# Mutating an antibody Fv against an archaeal SRP19 surface

This site posed a problem of mixed chemistry: exposed hydrophobic side chains on a helix and neighbouring strands lay right beside acidic and basic groups. A binder has to cover such greasy patches without burying a charge that has no partner. The target was the signal recognition particle 19 kDa protein (SRP19) from Candidatus Verstraetearchaeota, and the binder was an antibody Fv.

Target sequence: MNRDEIIIWPVYFDVSKSRKEGRRIPKSFAIKSPSIDDIFNACIKLGLEAIIEHDKAFPRTPWEKSGRIIIKKTAKKKSEIILEISEILNKLHRK

Starting Fv: VH: QVQLLESGAVLARPGTSVKISCKASGFDLRYYFIHWVKQRPGQGLEWIGGNVAFADVTMYDPKFQGRVTITADTSTSTVFMELSSLRSEDTAVYYCARNTLGNLDYWGQGTLVTVSS VL: DIQMTQSPSSLSASVGDRVTITCKASQDISNDLSWYQQKPEKAPKSLIYYASRLADGVPSRFSGSGSGTDYTLTISSLQPEDFATYYCLQTLTYPRTFGGGTKVEIK

The predicted pose of the binder on its target:
């Protein structure tokens, strides 16, 4: 538990998941099967300090090891970072 | 065990190039920035640049832009730094270091480059 | 570019002394600062990150503090193995910039 870090889960961006299941962006901005590698790349392109933890499971789906990204906190809110990542992910998948 | 192992010392002439290797073990090179740091004899530390292989992101200090090229070969888990148009002030020890969330947590042992006329 | 001014450039101290080293940034760096120890002819070693967090395996006599532009490394009781040169590094922006270093010598 680190006050200087935030956690980003792939489910936040997954069009196949409901908000109750963990999606954190509108479906129109979400993508199919978001990749932990693409999320990492998006973080790096945003200039964020980030690492991947591959063997982690989202709490609501402990049987699925999607991995997660750890990001060093910045002045931006977590919600703003999530939206910026989603914009980059959408450019990678198509326009 | 996280480890960074650099190539051996180099004696070079002014105007030539040198290429230093930094072999990573104990972690996946693709997902970490590897930074390069210069230290002239008896002087402090100076950041040169860094690379994250998977994201294909490379950054340089403007002072070195145009003379330094940082590349990676993920199949051999190795990062390279090439410095061209060598000058006497390029005589230094060159370190590679792994960046984890802004911290340079593991360092290579350093590569001495000596530039002599 | 963010400039880091580290002071003092050198100091002499005895085993058991409390040692304080400071770094001042040319702008607010929001605790994005790390400290490194370097012994002669050795690579630097990570001590502190996020201004105050101890790196793994670092003795508890080392501590970091500060905020904004002013940061401090403290060694509460200097040991023989602590005679080295210490550097701060700002990690808010690129290019990364080191302080000029502080050499801690035996008195």
């Amino acid at each position: 538990m680190n006050r200087d870090e935030i956690i980003i889960w792939p489910v936040y961006f997954d069009v196949s998941k409901s908000r109750k299941e963990g999606r954190r962006i509108p479906k129109s901005f979400a993508i199919k099967s978001p990749s932990i590698d693409d999320i990492f790349n998006a973080c790096i392109k945003l200039g964020l300090e980030a690492i991947i933890e591959h063997d982690k499971a989202f709490p609501r789906t402990p049987w699925e090891k999607s991995g997660r990204i750890i990001i060093k906190k910045t002045a931006k809110k977590k919600s703003e970072i999530i939206l910026e990542i989603s914009e980059i992910l959408n450019k990678l998948h198509r326009k | 065990q996280v480890q960074l192992l650099e190539s051996g010392a180099v004696l070079a002439r002014p105007g030539t190039s040198v290429k230093i290797s930094c072999k990573a073990s104990g972690f996946d090179l693709r997902y970490y920035f590897i930074h390069w740091v210069k230290q002239r004899p008896g002087q402090g530390l100076e950041w040169i640049g860094g690379n994250v292989a998977f994201a294909d992101v490379t950054m340089y200090d403007p002072k070195f832009q145009g003379r330094v090229t940082i590349t990676a070969d993920t199949s051999t888990s190795t990062v390279f730094m090439e410095l061209s148009s060598l000058r006497s002030e390029d005589t230094a020890v060159y370190y590679c270091a792994r960046n984890t969330l802004g911290n340079l947590d593991y360092w290579g042992q350093g590569t001495l480059v000596t530039v002599s006329s | 570019d963010i400039q880091m001014t580290q002071s003092p450039s050198s100091l002499s101290a005895s085993v058991g002394d409390r040692v304080t080293i400071t770094c001042k940034a040319s702008q607010d760096i929001s605790n994005d600062l790390s400290w490194y120890q370097q012994k002669p002819e050795k690579a630097p070693k990570s001590l502190i990150y996020y201004a105050s967090r101890l790196a793994d395996g670092v003795p508890s006599r080392f501590s970091g503090s500060g905020s904004g532009t002013d940061y401090t490394l403290t060694i509460s009781s200097l040991q023989p193995e602590d005679f080295a040169t210490y550097y701060c590094l700002q990690t808010l922006t690129y290019p990364r910039t080191f302080g000029g270093g502080t050499k801690v010598e035996i008195k």

All structures and outcomes here were computed by a predictive model, not measured in a lab. Binder residues are marked HC (heavy chain) or LC (light chain), and numbering runs sequentially along each chain rather than following an antibody scheme.

In the starting model, CDR-H1 and CDR-H2 faced the target helix carrying Asp37, Phe40, Asn41 and Ile44. CDR-H3 lay against target Glu49, Ala50, Ile51 and Ile70, while the light chain met the target's N-terminal residues, Glu49 and Lys72. This design was the first lead, and each trial was built on the current lead and compared with it.

## Trial 1: HC Y31I + HC F33L

According to the prediction, HC Y31I + HC F33L made the binder far worse at holding the target. In CDR-H1, HC Tyr31 had hydrogen-bonded to target Asp37 and rested against Asp37, Phe40, Ile52 and His54. Isoleucine, shorter and lacking a hydroxyl, kept only Phe40 and Ile52. HC Phe33 had grazed target Ile44, whereas leucine found no lasting contact. Losing the tyrosine looked like the larger cost, although the mutations were not tested separately. Both were discarded.

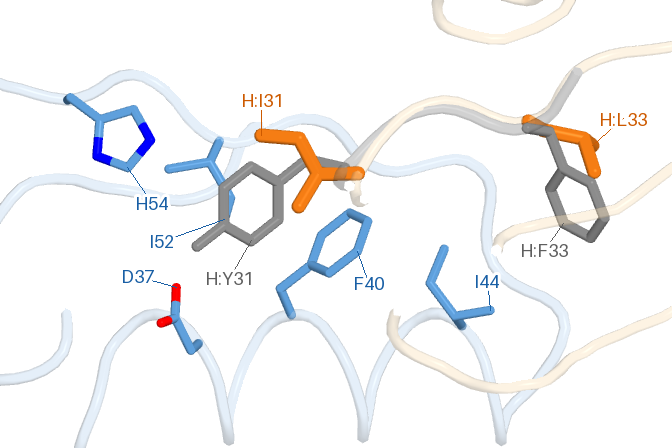
HC Y31I + HC F33L beside target Asp37, Phe40, Ile44, Ile52 and His54, with old side chains gray, new ones orange and target residues blue. Only one of the repeated predictions is pictured each time, with dashes for its possible hydrogen bonds; the text counts only contacts that most of the models share.

## Trial 2: HC Y32F

With HC Y32F in place, the modelled binder plausibly held the target about as well as before. This CDR-H1 position only brushed target Ile51, whether it was tyrosine or phenylalanine. The hydroxyl therefore appeared to contribute little to the interface, and the current lead stayed as it was.

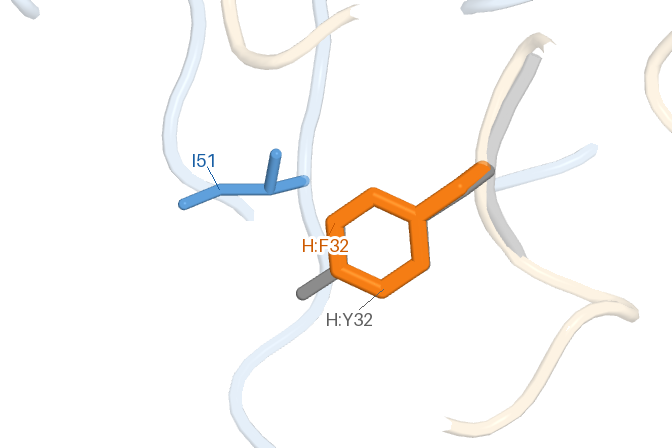
HC Y32F next to target Ile51.

## Trial 3: HC L101K

The HC L101K variant seemed, in the model, to bind far less strongly than the current lead. HC Leu101, in CDR-H3, had nestled against target Ala50, Ile51 and Ile70, with Glu5 and Glu49 alongside. The lysine variant could not be placed reliably. Nearby glutamates can make a positive charge look attractive, but the likely problem was pushing a charged group onto a patch that suited hydrocarbon. Leucine was retained.

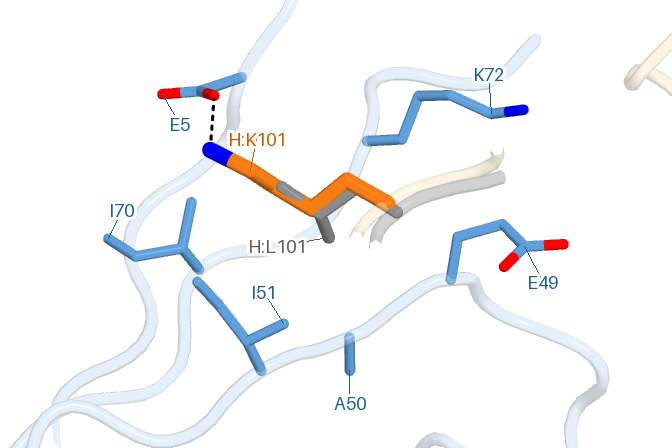
HC L101K among target Glu5, Glu49, Ala50, Ile51, Ile70 and Lys72.

## Trial 4: HC L101F + LC R53K

The prediction had HC L101F + LC R53K weakening the binder's hold. HC Phe101 kept the leucine's contacts and also reached target Lys72, while HC Val52 picked up target Ile44. In CDR-L2, LC Lys53 preserved the arginine's salt bridge to target Asp4 but lost its hydrogen bond to Asn2. Arginine's branched head can serve several partners more easily than lysine's amine, so that loss may have mattered, as may the bulk of the new ring. Neither mutation was kept.

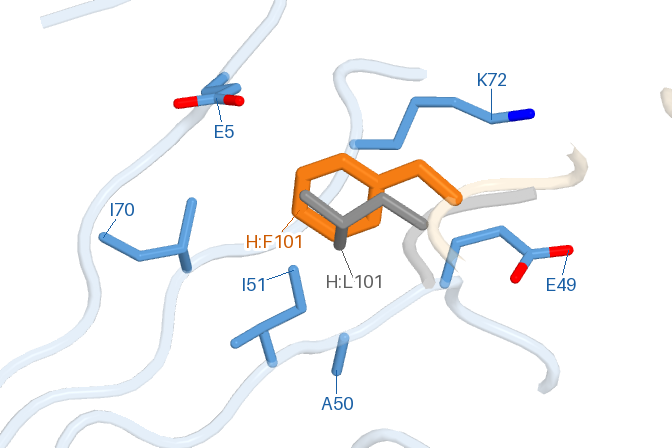
HC L101F with target Glu5, Glu49, Ala50, Ile51, Ile70 and Lys72.

## Trial 5: HC Y31R + HC L101F

Carrying HC Y31R + HC L101F, the binder was expected to bind much worse. The model settled on no trustworthy arrangement, leaving no new contacts to compare with those of HC Tyr31 and HC Leu101. Phenylalanine at HC 101 had still allowed a defined complex in trial 4, which cast suspicion on the arginine or on the combination. A flexible, charged chain may have been a poor substitute for a ring against target Phe40 and Ile52, even with Asp37 nearby. The pair was dropped.

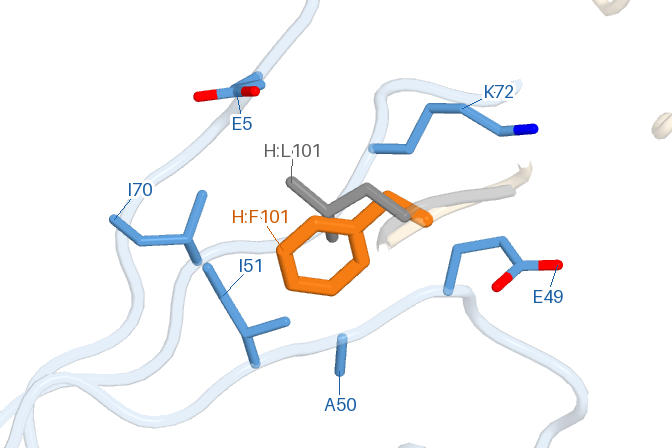
HC L101F, laid onto the earlier design's pose, near target Glu5, Glu49, Ile51, Ile70 and Lys72.

## Trial 6: HC Y32F + HC L101E

The HC Y32F + HC L101E variant appeared to bind far more weakly than the current lead in the computation. Again, its position on the target was uncertain. Since HC Y32F alone had been neutral, the glutamate was the probable cause. It would have replaced the leucine's hydrophobic packing with a carboxylate close to target Glu5 and Glu49, adding repulsion to the cost of stripping water from a charge. The starting design remained the lead.

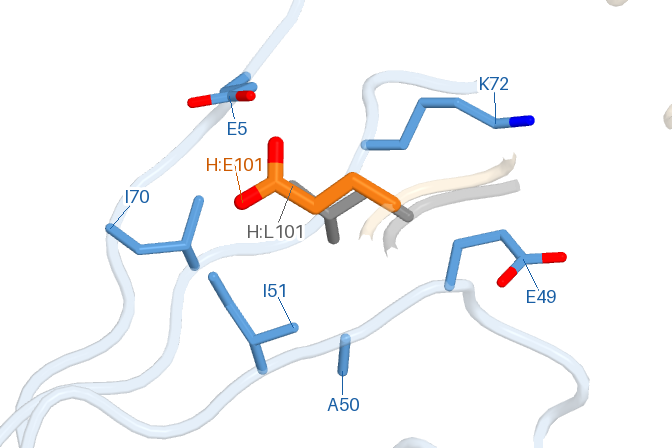
HC L101E, laid onto the earlier design's pose, near target Glu5, Glu49, Ile51, Ile70 and Lys72.

## Trial 7: HC T58V + LC D32N

By the model's account, HC T58V + LC D32N made the binder better at holding the target. In CDR-L1, the salt bridge from LC Asp32 to target Lys72 became a hydrogen bond from asparagine. HC 58, in CDR-H2, made no persistent target contact as either residue, but HC Val52 in the same loop gained packing against target Ile44.

A neutral amide may have been cheaper to bury on this acid-rich face, or the valine may have adjusted CDR-H2 indirectly. The contacts did not settle which mattered. Both mutations were carried forward in the new lead.

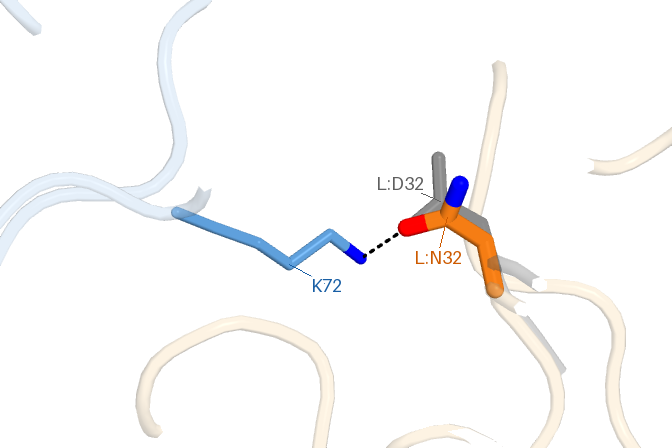
LC D32N beside target Lys72.

## Trial 8: HC Y31S + HC V52T

With HC Y31S + HC V52T, the binder plausibly bound worse, as modelled. HC Ser31 hydrogen-bonded to the backbone of target Ile52 and to His54, but gave up the tyrosine's contacts with Asp37 and Phe40. HC Thr52 kept the valine's packing against target Phe40 and Ile44 and added a hydrogen bond to Asn41.

The surroundings shifted too. HC Tyr32, Phe33 and Val57 gained packing, while HC Phe54 lost target Asn41, HC Ala55 lost Ile44, and LC Arg53 lost its bond to Asn2. New hydrogen bonds largely replace bonds to water, which may explain why they did not offset the losses. The current lead was unchanged.

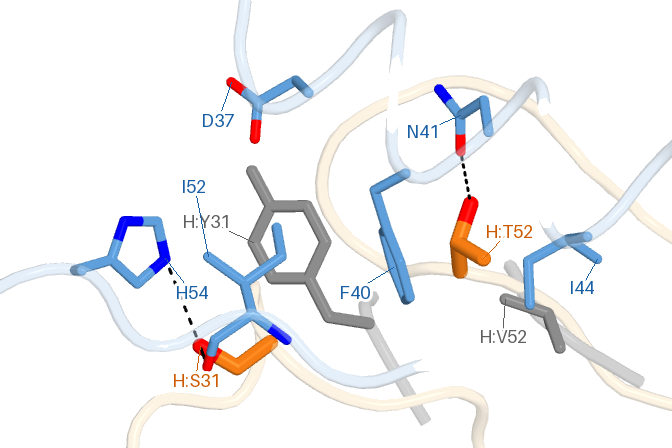
HC Y31S + HC V52T with target Asp37, Phe40, Asn41, Ile44, Ile52 and His54.

## Trial 9: HC L101Y + LC Y94I

It seemed from the prediction that the HC L101Y + LC Y94I variant bound much less strongly than the current lead. No dependable complex emerged. LC Tyr94, in CDR-L3, had only skimmed target Glu49, whereas HC Leu101 had been closely packed. A larger ring with a polar tip at HC 101 was thus the more obvious suspect, though a structural role for LC Tyr94 could not be excluded. Both mutations were set aside.

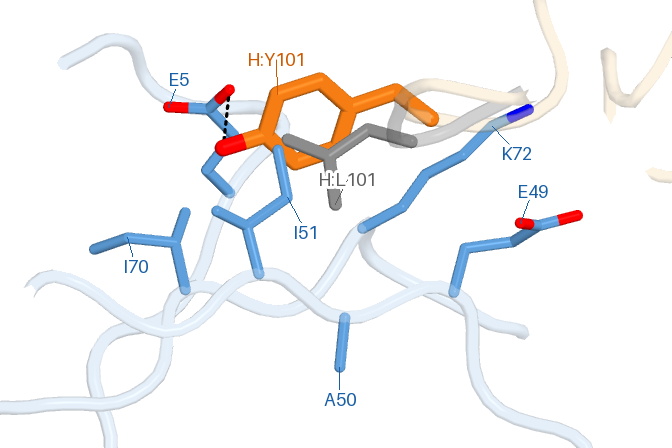
HC L101Y among target Glu5, Glu49, Ala50, Ile51, Ile70 and Lys72.

## Trial 10: HC F54W + HC L101F

According to the model, HC F54W + HC L101F left the binder far worse at holding the target. In CDR-H2, HC Phe54 had lain against target Asp37 and Asn41, but tryptophan kept only Asp37. HC Phe101 retained the leucine's partners and added target Ile71 and a backbone hydrogen bond to Lys72. These contacts hardly explained so large a drop, although enlarging both side chains may have strained the overall fit. Neither was adopted.

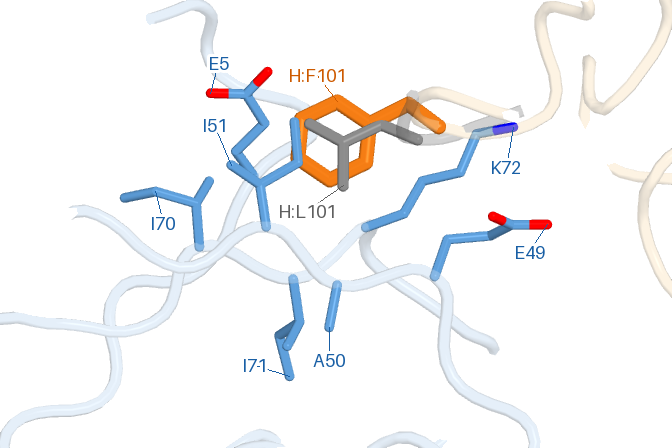
HC L101F with target Glu5, Glu49, Ile51, Ile70, Ile71 and Lys72.

## Trial 11: LC R53L + LC R96K

Once LC R53L + LC R96K were in place, predicted binding was weaker. LC Arg53 had formed a hydrogen bond to target Asn2 and a salt bridge to Asp4, while leucine managed only a glancing touch on Asn2. In CDR-L3, LC Lys96 kept the salt bridge to target Glu49, and elsewhere HC Leu101 gained a backbone hydrogen bond to target Lys72. The lost polar contacts at LC 53 offered the simplest explanation, without clearing the lysine. Both arginines stayed.

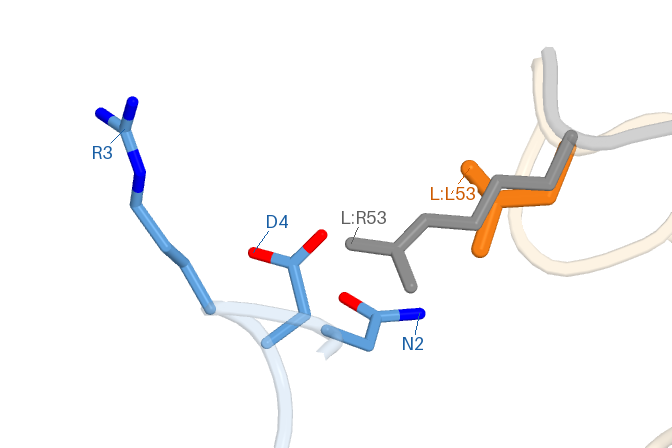
LC R53L beside target Asn2, Arg3 and Asp4.

## Trial 12: HC A55P

The HC A55P variant appeared, as computed, to bind more strongly than the current lead. HC Ala55 in CDR-H2 had touched target Ile44 and made a backbone hydrogen bond to Lys45. Proline gave up that bond but packed against both Asn41 and Ile44. HC Phe33 also gained packing against target Ile44, and LC Tyr50 against Glu5, while HC Val52 eased away from Phe40 and Ile44.

Proline adds a compact hydrocarbon surface and restricts the backbone, so it may have both fitted the helix and steadied the loop. It joined HC T58V + LC D32N in the lead.

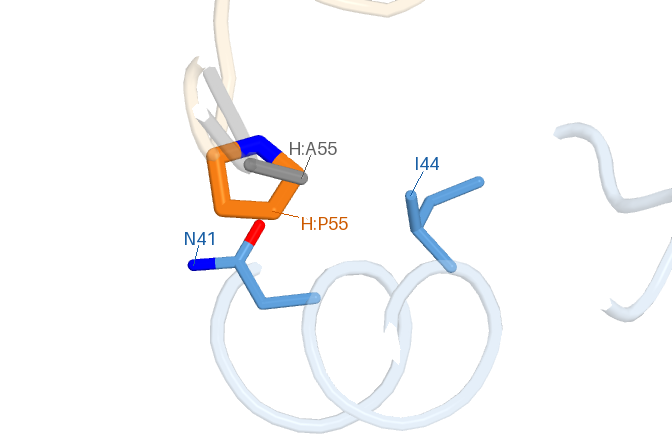
HC A55P next to target Asn41 and Ile44.

## Trial 13: HC F54W + HC V57F

The prediction indicated that HC F54W + HC V57F loosened the binder's hold. As in trial 10, HC Trp54 kept target Asp37 and lost Asn41. HC Phe57 contacted target Ile44, just as the smaller valine had, and HC Thr100 gained packing against target Ile51. The larger rings reached no new partners, suggesting that CDR-H2 had little use for that much bulk against the helix. They were not carried forward.

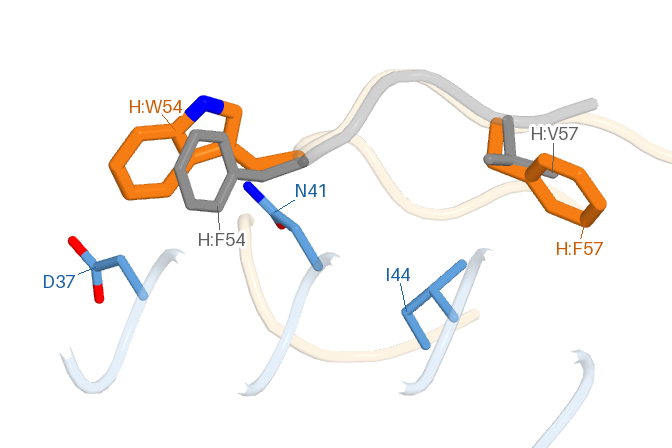
HC F54W + HC V57F with target Asp37, Asn41 and Ile44.

## Trial 14: HC V52N + LC Y94F

With HC V52N + LC Y94F, the modelled binder plausibly held the target less well. HC Asn52 packed against target Ile44, which the valine by then only grazed, but nearby HC Phe54 lost target Asp37. LC Phe94 lacked the tyrosine's faint contact with target Glu49. An amide against isoleucine is a poor chemical match and may have unsettled CDR-H2, though the missing hydroxyl could also have contributed. The current lead stood.

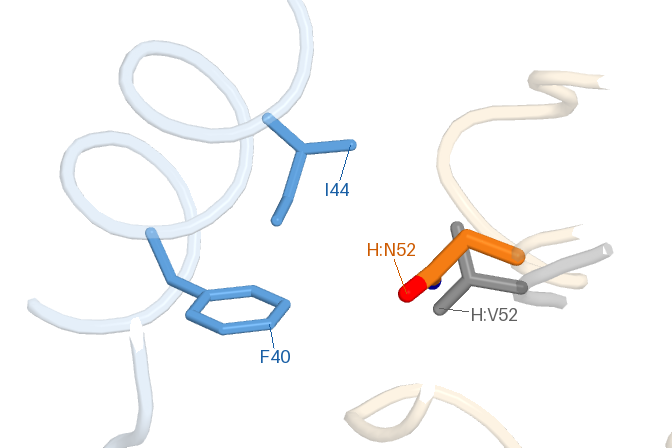
HC V52N near target Phe40 and Ile44.

## Trial 15: LC S52N

The LC S52N variant seemed, in the prediction, to bind about as strongly as the current lead. Neither serine nor asparagine at this CDR-L2 position engaged the target consistently, so swapping one small polar group for another presumably changed little. The mutation was not kept.

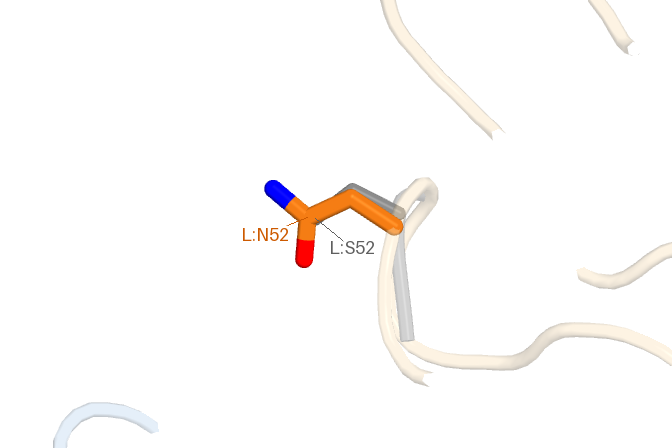
LC S52N, with no target residue close enough to be drawn.

## The final design and what the predictions favored

The best design was the lead from trial 12, carrying HC A55P + HC T58V + LC D32N. It was predicted to bind better than the starting Fv, and its interface was modelled with confidence.

Final Fv: VH: QVQLLESGAVLARPGTSVKISCKASGFDLRYYFIHWVKQRPGQGLEWIGGNVAFPDVVMYDPKFQGRVTITADTSTSTVFMELSSLRSEDTAVYYCARNTLGNLDYWGQGTLVTVSS VL: DIQMTQSPSSLSASVGDRVTITCKASQDISNNLSWYQQKPEKAPKSLIYYASRLADGVPSRFSGSGSGTDYTLTISSLQPEDFATYYCLQTLTYPRTFGGGTKVEIK

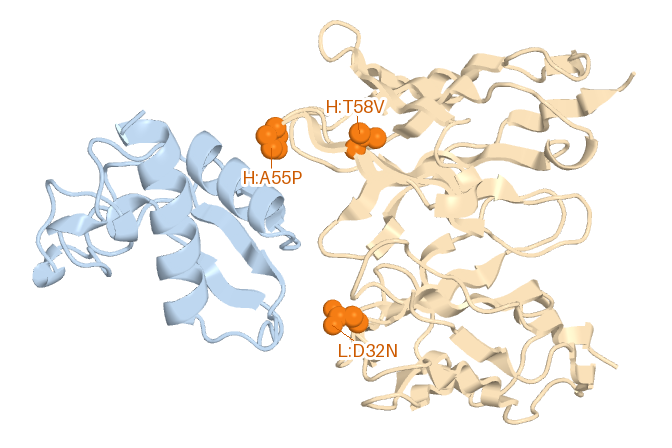
The whole final complex, with the target pale blue, the binder pale orange and the side chains that differ from the start shown as orange spheres.

The predictions favored a medium-sized aliphatic side chain at HC 101, where leucine covered target Ala50, Ile51 and Ile70. Every variant with a charged or aromatic residue there fared worse, although only lysine was tested alone. They also favored tyrosine at HC 31, combining ring packing against target Phe40, Ile52 and His54 with a hydrogen bond to Asp37, though all its replacements came with a second mutation. Along the helix, the preferred surface was hydrophobic and closely fitted: HC Phe54 against target Asp37 and Asn41, with HC Phe33, Pro55 and Val57 around Ile44. The proline was the only gain traceable to a single mutation.

Around that packing, the models favored specific polar partners. Target Glu49 was met by HC Asn99, the HC Gly102 backbone and LC Arg96, and target Lys72 by neutral LC Asn32 and Thr91. LC Tyr50 and Arg53 covered the target's N-terminal stretch. On these predictions, the changes to avoid were charge or a ring at HC 101, loss of the HC 31 tyrosine or LC 53 arginine, and, judging from paired mutations, polar groups at HC 52 or larger rings at HC 54 and 57.